A surface that mixes small hydrophobic side chains with long, charged ones asks a binder to cover the greasy parts without stranding the charges beside them. Such a site, built from helices and connecting loops, was the problem here. The target was a transcriptional regulator from Sphingobium, possibly just one domain of it, and the binder was an antibody Fv. All structures and binding outcomes here were predicted by computation, not measured.

Target sequence: MTLQDYLSREGLTFTAFAALIGTKYPRTVERYAKGQQIPDRTMMLRIVDKTRSEVMPNDFYGVGHVAPDTSSSVAPSPGNSPATSPLAEETV

Starting antibody: VH: EVQLVESGGGLVQPGGSLRLSCAASGFTFSSYSMTWVRQAPGKGLEWVSVIWIDGETYYADSVKGRFTISRHNSKNTLFLQMNSLRAEDTAVYYCARIGYYNDLDVWGQGTTVTVSS VL: DIQMTQSPSSLSASVGDRVTITCRASQSVDNLLNWYQQKPGKAPKLLIFAAKRLETGAPSRFSGSGSGTDFTLTISSLQPEDFATYYCQQVLNPDAWTFGQGTKLEIK

Backbone model:
Amino acid sequence: MTLQDYLSREGLTFTAFAALIGTKYPRTVERYAKGQQIPDRTMMLRIVDKTRSEVMPNDFYGVGHVAPDTSSSVAPSPGNSPATSPLAEETV
Amino acid sequence: EVQLVESGGGLVQPGGSLRLSCAASGFTFSSYSMTWVRQAPGKGLEWVSVIWIDGETYYADSVKGRFTISRHNSKNTLFLQMNSLRAEDTAVYYCARIGYYNDLDVWGQGTTVTVSS
Amino acid sequence: DIQMTQSPSSLSASVGDRVTITCRASQSVDNLLNWYQQKPGKAPKLLIFAAKRLETGAPSRFSGSGSGTDFTLTISSLQPEDFATYYCQQVLNPDAWTFGQGTKLEIK
């Protein structure tokens, strides 16, 4: 799913998500969510981690995913996501 | 089944060194950021250090330059190297797992460090 | 650093009482506030994260409220196992995650 759809579903502000990924700059998160900037490797790893792999690198390129503002019900295609992302799922 | 177990605490003189270990089991260790939190006798909780999933580290001002957090992902182990120890470093040291909201969702039982002449 | 001040520092209550504990941040922490329970000789245990979200396995009598600077932990009907020390923690500033000083809840 897109970062914008994730933030909306979870009720997370840009300020709150910036803190979750360890940046002081909510505007950077805003640029990520609006497709104005692609996260670098470090930020991408943290985004995948903090979103439990629901937001993946392909979601920033518009690959395998459509309609970023209202279509959180559309799952990204697994074949388009990089396999190098850390597993973010908690097992208890 | 998710567990964190600290070890390496003990009695040490001021200026000495200790290395704490935290053994993780029951989850994919390499997928989580990790932290150390300490509690002096009869006092509250104090955050010490964090290592993010990408390996970047941060320290509380009280320990910068003296403590080093590290991890060995293939051995499921978190470390805290403590140098130039001081009396105020006397505490129970907990390792903790960082959840998706920067919550500390799993804690070890702690290891005690006593810095005394 | 963001200072976290808990009120009260201690309180006495009876089983069945409704208890409220407050936490005030020196500046806004958005909703990035956690609550922990610690019993004597034990490690802390997460109760509430993101100000209001109940941790899996935590009793439903615990609830969190607030955002920004003012936060409240509520125990709707106190049980014998709830006598402990409670800590809030802010996680907004990645360089300095600070805890409140704690609130000790004792049997009246």

Binder residues carry H: for the heavy chain or L: for the light chain, and are numbered sequentially along each chain rather than by an antibody scheme. Residues without a prefix belong to the target.

In the starting model, CDR-H2 faced the helical residues T42, R46 and D49, while CDR-H3 reached across E10, L20 and K50. The light chain met the target around E10, T13, A16 and K24. A script chose the swaps, and each variant was built on and compared with the parent, meaning the best design up to that point.

The first variant was L:L92I, in CDR-L3, where the leucine only grazed T15 and A19. The predicted binding call was an improvement over the parent. Isoleucine packed against both of these helical residues, probably because branching closer to the backbone put its bulk where their short side chains could reach it. This variant became the parent.

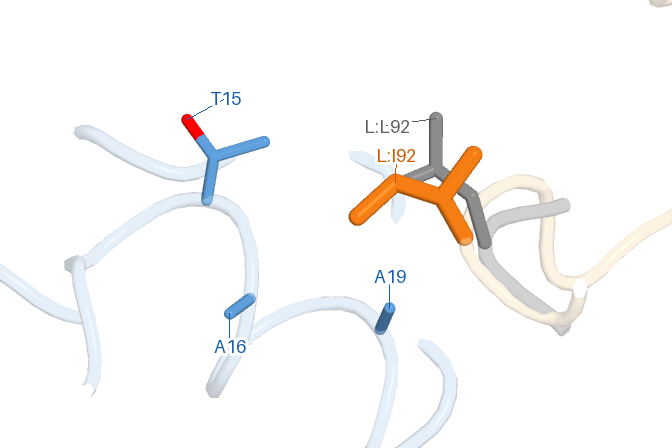
L:L92I beside target T15, A16 and A19, with the old side chain in gray, the new one in orange and the target's residues in blue. Each close-up shows one of several predicted models, with close polar atoms joined by dashes; the text goes by what most predictions agree on, which may be fewer bonds.

Next, H:I53Y and H:D54L were made together in CDR-H2. The isoleucine had packed against D49, while the aspartate had rested on T42 and formed a salt bridge with R46. Predicted affinity was far lower than the parent's. The tyrosine lay against R46, but the leucine hardly reached T42 or R46. Nearby, H:W52 lost touch with R46, and L:P94 with G22. Removing the arginine's charge partner was a plausible cause, although this pair could not separate that from the effect of a bulkier neighbor.

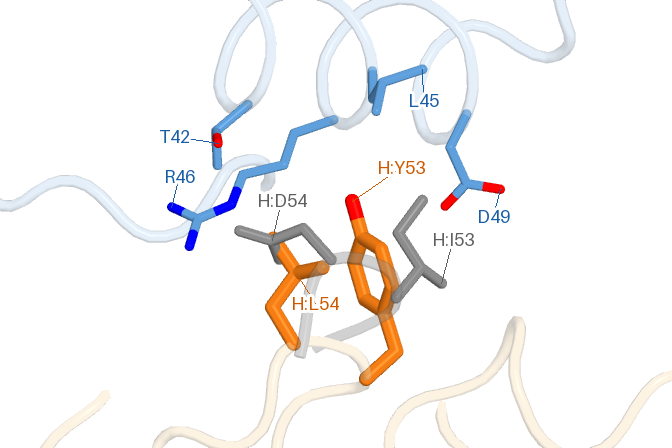
H:I53Y and H:D54L with target T42, L45, R46 and D49.

H:W52E replaced a CDR-H2 tryptophan that spread over L20, I21, G22 and R46. The model rated it a likely setback. The glutamate only brushed R46, and packing was also lost between H:D54 and T42, H:Y100 and D49, and H:Y101 and L20. An acid near an arginine can look attractive, but it apparently could not replace a broad ring that covered hydrophobic surface and supported the surrounding contacts.

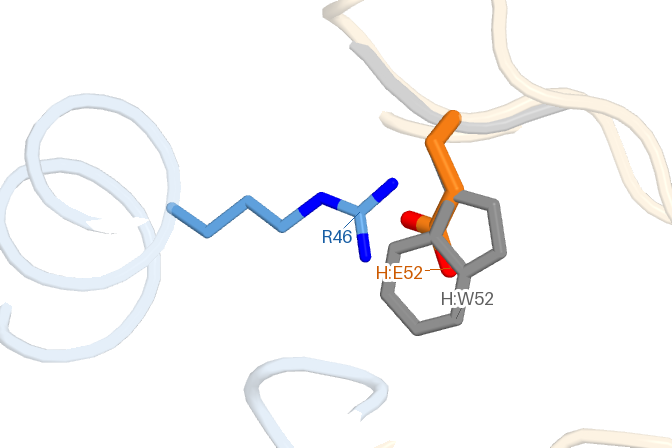
H:W52E near target R46, with the old binder laid onto the new pose.

Another variant combined H:D54Y with H:N102Y. The aspartate was the partner of T42 and R46, while the CDR-H3 asparagine packed on L20 and hydrogen-bonded to K50 and the backbone of A19. Introduced into this binder, the pair was a large predicted setback. The model could not place the antibody with confidence, so there were no new contacts to read. Two large rings may have been a poor fit where compact polar groups had sat, but neither swap could be blamed alone.

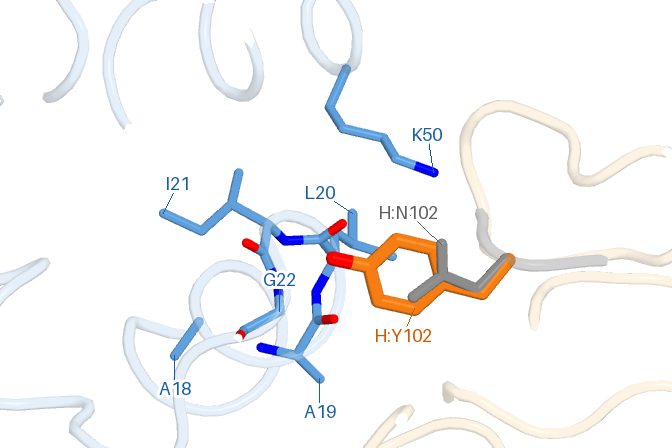
H:N102Y with target A18, A19, L20, I21, G22 and K50, the variant laid onto the earlier design's pose.

L:I92F returned to the CDR-L3 isoleucine that lay against T15 and A19. The computed verdict was essentially unchanged binding. Phenylalanine packed on the same residues, suggesting that this patch had room for a ring but nothing extra to offer it. The parent kept its isoleucine.

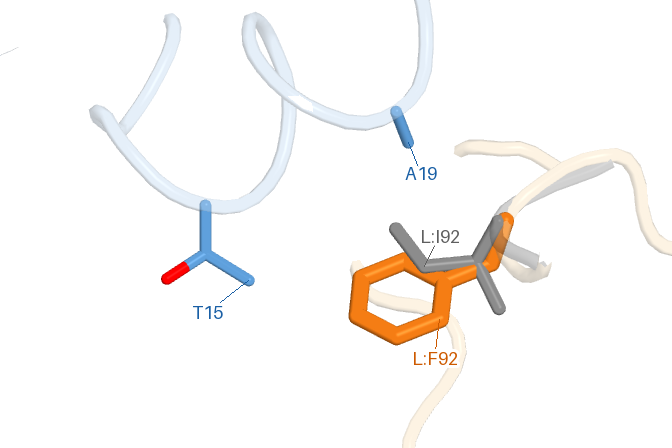
L:I92F beside target T15 and A19, with the old binder laid onto the new pose.

H:D54N changed only the aspartate that touched T42 and paired with R46. From what the model said, it likely diminished binding a great deal. Asparagine still packed on T42, but the salt bridge was gone and the interface shifted. H:W52 left L20 and I21, H:I53 moved from D49 to R46, H:Y58 met K24, and H:Y101 hydrogen-bonded to R52. Those new contacts did not make up for the loss. Since asparagine is nearly the same size and shape as aspartate, the missing negative charge was the likeliest explanation.

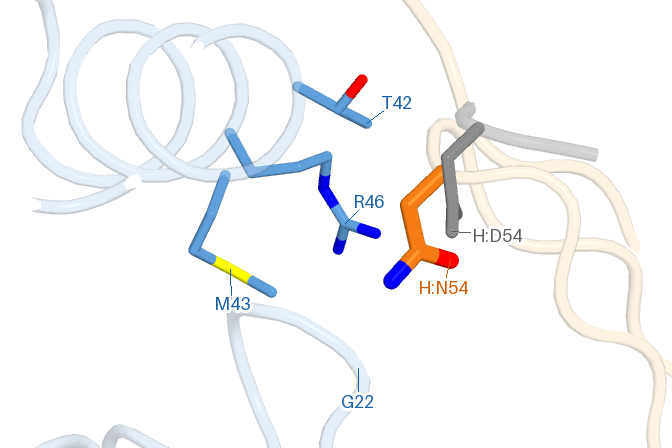
H:D54N with target G22, T42, M43 and R46, the old binder laid onto the new pose.

H:D54Q put a longer amide in place of the same aspartate, again next to T42 and R46. The predicted call was much weaker binding than the parent's. Glutamine packed on L45 and R46 and even hydrogen-bonded to the arginine, yet H:W52 came away from L20, I21 and R46. A neutral hydrogen bond seemed no substitute for the salt bridge, a reading consistent with every replacement tried at this position.

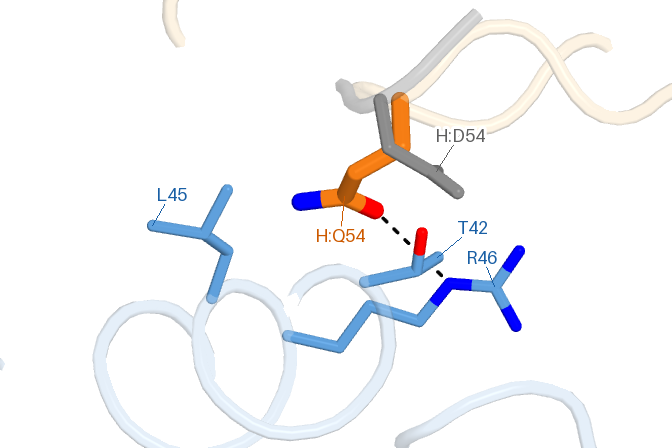
H:D54Q with target T42, L45 and R46.

In CDR-L1, L:D30E was paired with L:N31K. The aspartate had hydrogen-bonded to T13 and packed on A16, while the asparagine made only glancing contact with L12 and A16. Modelled affinity was higher than the parent's. Glutamate kept the bond to T13 and packed on T13 and T15, while lysine lay along L12 and hydrogen-bonded to the backbone of E10. In the heavy chain, H:I53 gained contact with R46, and H:N102 added a bond to the backbone of L20. Longer side chains probably suited this target loop because they could pack with their stems and bond with their tips. The credit belonged to the pair, and both swaps were carried forward.

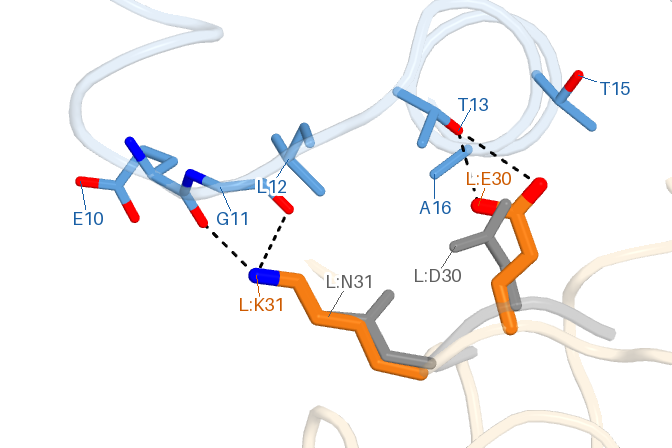
L:D30E and L:N31K with target E10, G11, L12, T13, T15 and A16.

L:E30S then shortened the glutamate that bonded to T13 and packed on T13 and T15. It was predicted to be a setback. Serine only skimmed T13 and A16, and H:Y100 lost its packing on K50. Both aspartate and glutamate had made the hydrogen bond to T13, so serine probably lacked the reach, the carboxylate or both.

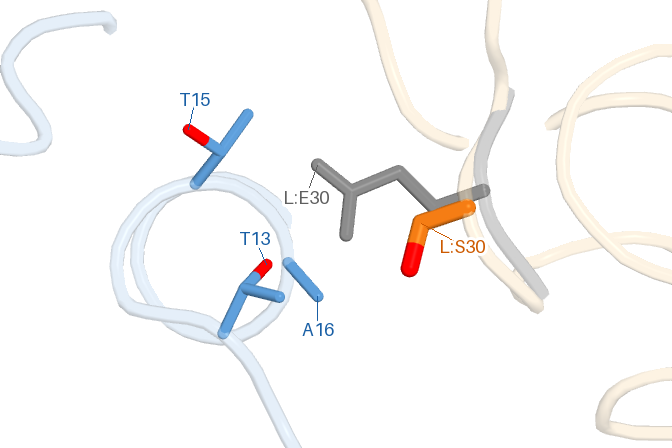
L:E30S with target T13, T15 and A16.

H:I53Q altered the CDR-H2 isoleucine, which in this parent packed on L45, R46 and D49. Introduced here, it was a roughly neutral change for predicted binding. Glutamine hydrogen-bonded to D49 instead, while H:N102 lost its bond to the backbone of L20. Polar contact seemed to trade about evenly for hydrophobic packing, and the isoleucine stayed.

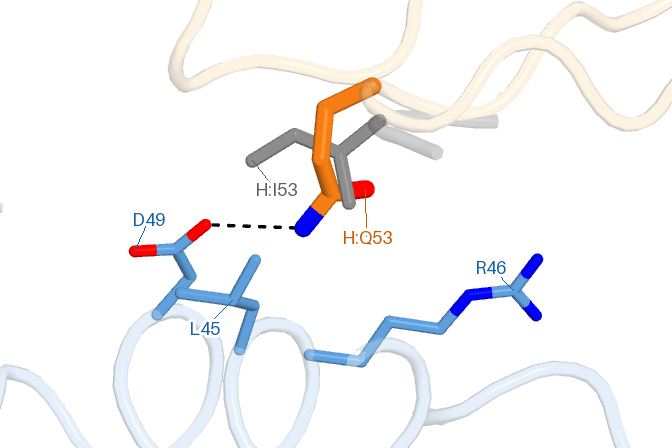
H:I53Q with target L45, R46 and D49, the old binder laid onto the new pose.

H:S31A removed the hydroxyl from a CDR-H1 serine that was only just in contact with D49. The model's verdict was about the same binding. Alanine was equally distant from the action, and H:I53 slipped off R46. The hydroxyl had apparently contributed little, and the swap was not kept.

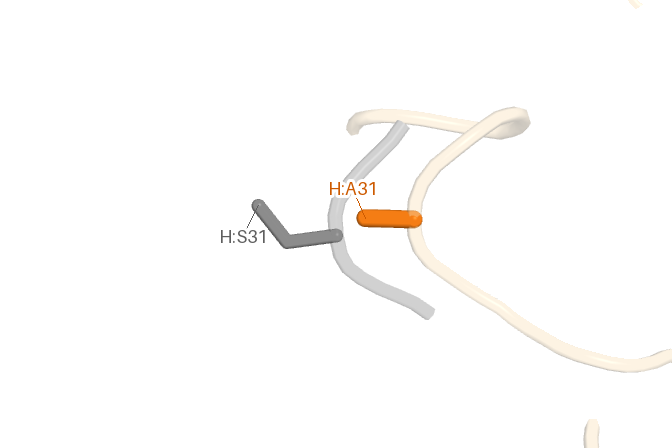
H:S31A, with no target residue close enough to be drawn.

H:E56L replaced the other CDR-H2 acid that formed a salt bridge with R46. According to the model, it likely had little effect on binding. Leucine made only faint contact with G22 and R46, and the bond from H:N102 to the L20 backbone disappeared. The parent stayed, but the comparison was instructive: two acids paired with the same arginine need not matter equally. With H:D54 still present, this one appeared dispensable.

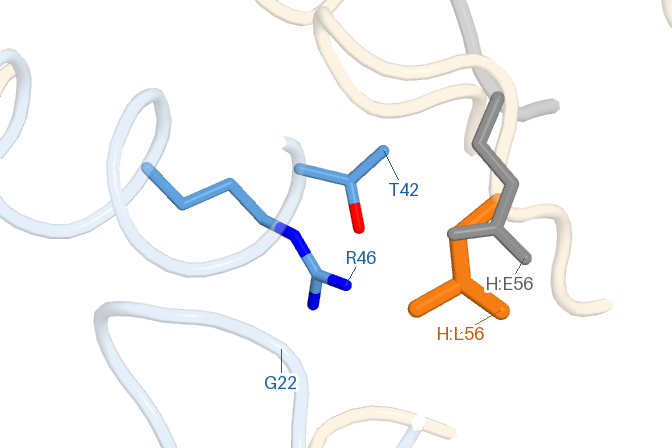
H:E56L with target G22, T42 and R46.

L:K31R exchanged the CDR-L1 lysine that lay on L12 and bonded to the backbone of E10. The computed binding call was about level with the parent. Arginine kept the backbone bond, although its packing on L12 was absent, as was that of H:I53 on R46. Either long, basic side chain seemed able to reach the backbone carbonyl. Lysine was retained.

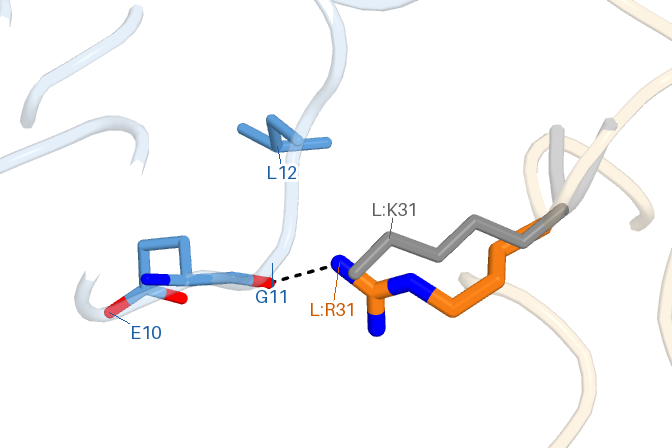
L:K31R with target E10, G11 and L12.

H:Y100F took the hydroxyl off a CDR-H3 tyrosine that packed on K50 and R52. Predicted affinity was similar to the parent's. Phenylalanine held on to R52 but not K50, and H:I53 again lost contact with R46. In this parent the ring appeared to do most of the work, and the tyrosine stayed.

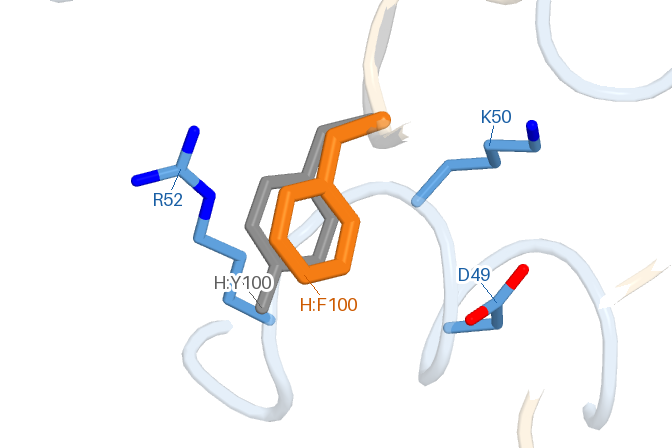
H:Y100F with target D49, K50 and R52.

H:W52N and H:N102P were then made together. The tryptophan had covered L20, I21, G22 and R46, while the asparagine had packed on L20 and hydrogen-bonded to K50 and the backbones of A19 and L20. The pair was likely a severe setback, according to the prediction, and no reliable binding pose emerged. Asparagine offers much less surface than tryptophan, and proline cannot donate a hydrogen bond and restricts a loop's shape. Either change, or both, could have been responsible.

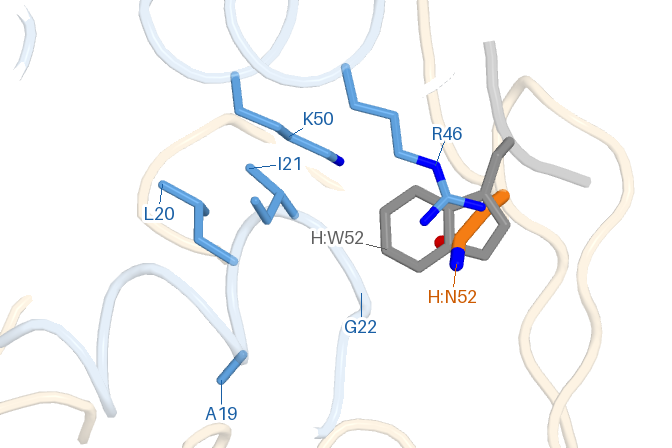
H:W52N with target A19, L20, I21, G22, R46 and K50.

H:D103S changed a CDR-H3 aspartate that had no consistent contact with the target. In this binder, it was a predicted improvement. Serine made no consistent contact either, but its neighbors rearranged: H:W52 gained packing on K50, and H:Y100 hydrogen-bonded to Y6. Meanwhile H:I53 left R46, and both the packing of H:Y100 and the backbone bond of H:G99 to K50 were lost. These contacts did not clearly explain the gain, which may have come indirectly from the loop's shape or charge. The swap was kept.

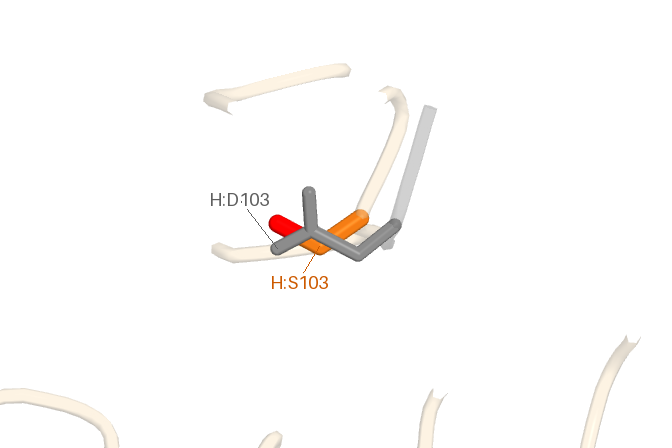
H:D103S, with no target residue close enough to be drawn.

That variant was the best design overall, carrying L:L92I, L:D30E, L:N31K and H:D103S. It was predicted to bind far better than the starting antibody, and its interface was modelled with confidence.

Final antibody: VH: EVQLVESGGGLVQPGGSLRLSCAASGFTFSSYSMTWVRQAPGKGLEWVSVIWIDGETYYADSVKGRFTISRHNSKNTLFLQMNSLRAEDTAVYYCARIGYYNSLDVWGQGTTVTVSS VL: DIQMTQSPSSLSASVGDRVTITCRASQSVEKLLNWYQQKPGKAPKLLIFAAKRLETGAPSRFSGSGSGTDFTLTISSLQPEDFATYYCQQVINPDAWTFGQGTKLEIK

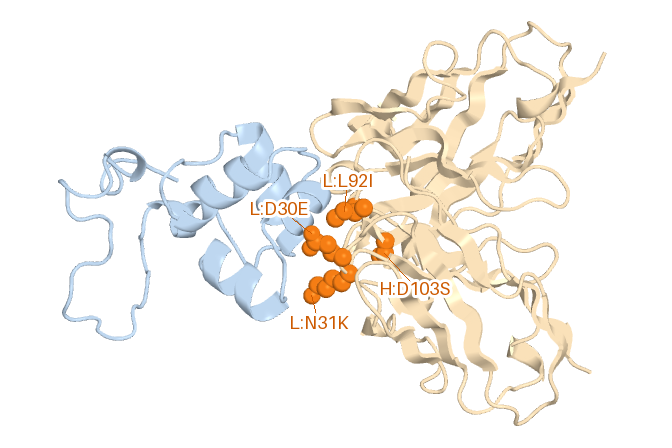
The whole final complex, with the target in pale blue, the binder in pale orange and the side chains that differ from the start as orange spheres.

For this target, the predictions favored above all an aspartate at H:54 to pair with R46, beside a tryptophan at H:52 to cover I21, G22 and the stems of R46 and K50. In CDR-H3, the best design used an aromatic ring at H:100 against R52, with H:Y101 and H:N102 packing on L20 and bonding to E10 and K50, respectively. H:Y101 was never varied, and H:N102 only in pairs, so their individual importance remained an inference. Serine was preferred to aspartate at H:103.

On the light chain, the predictions favored an acid at L:30 for T13 and a long, basic residue at L:31 for the E10 backbone. Isoleucine or phenylalanine suited L:92, although that position was not among the final model's main contacts. The salt bridges from L:R53 to E10 and L:D95 to K24 were present in the best design but went untested. H:31, H:53 and H:56 each tolerated a change. What the predictions argued against was neutralizing H:54, even with a similar amide, giving up the ring at H:52, or shortening L:30 to serine.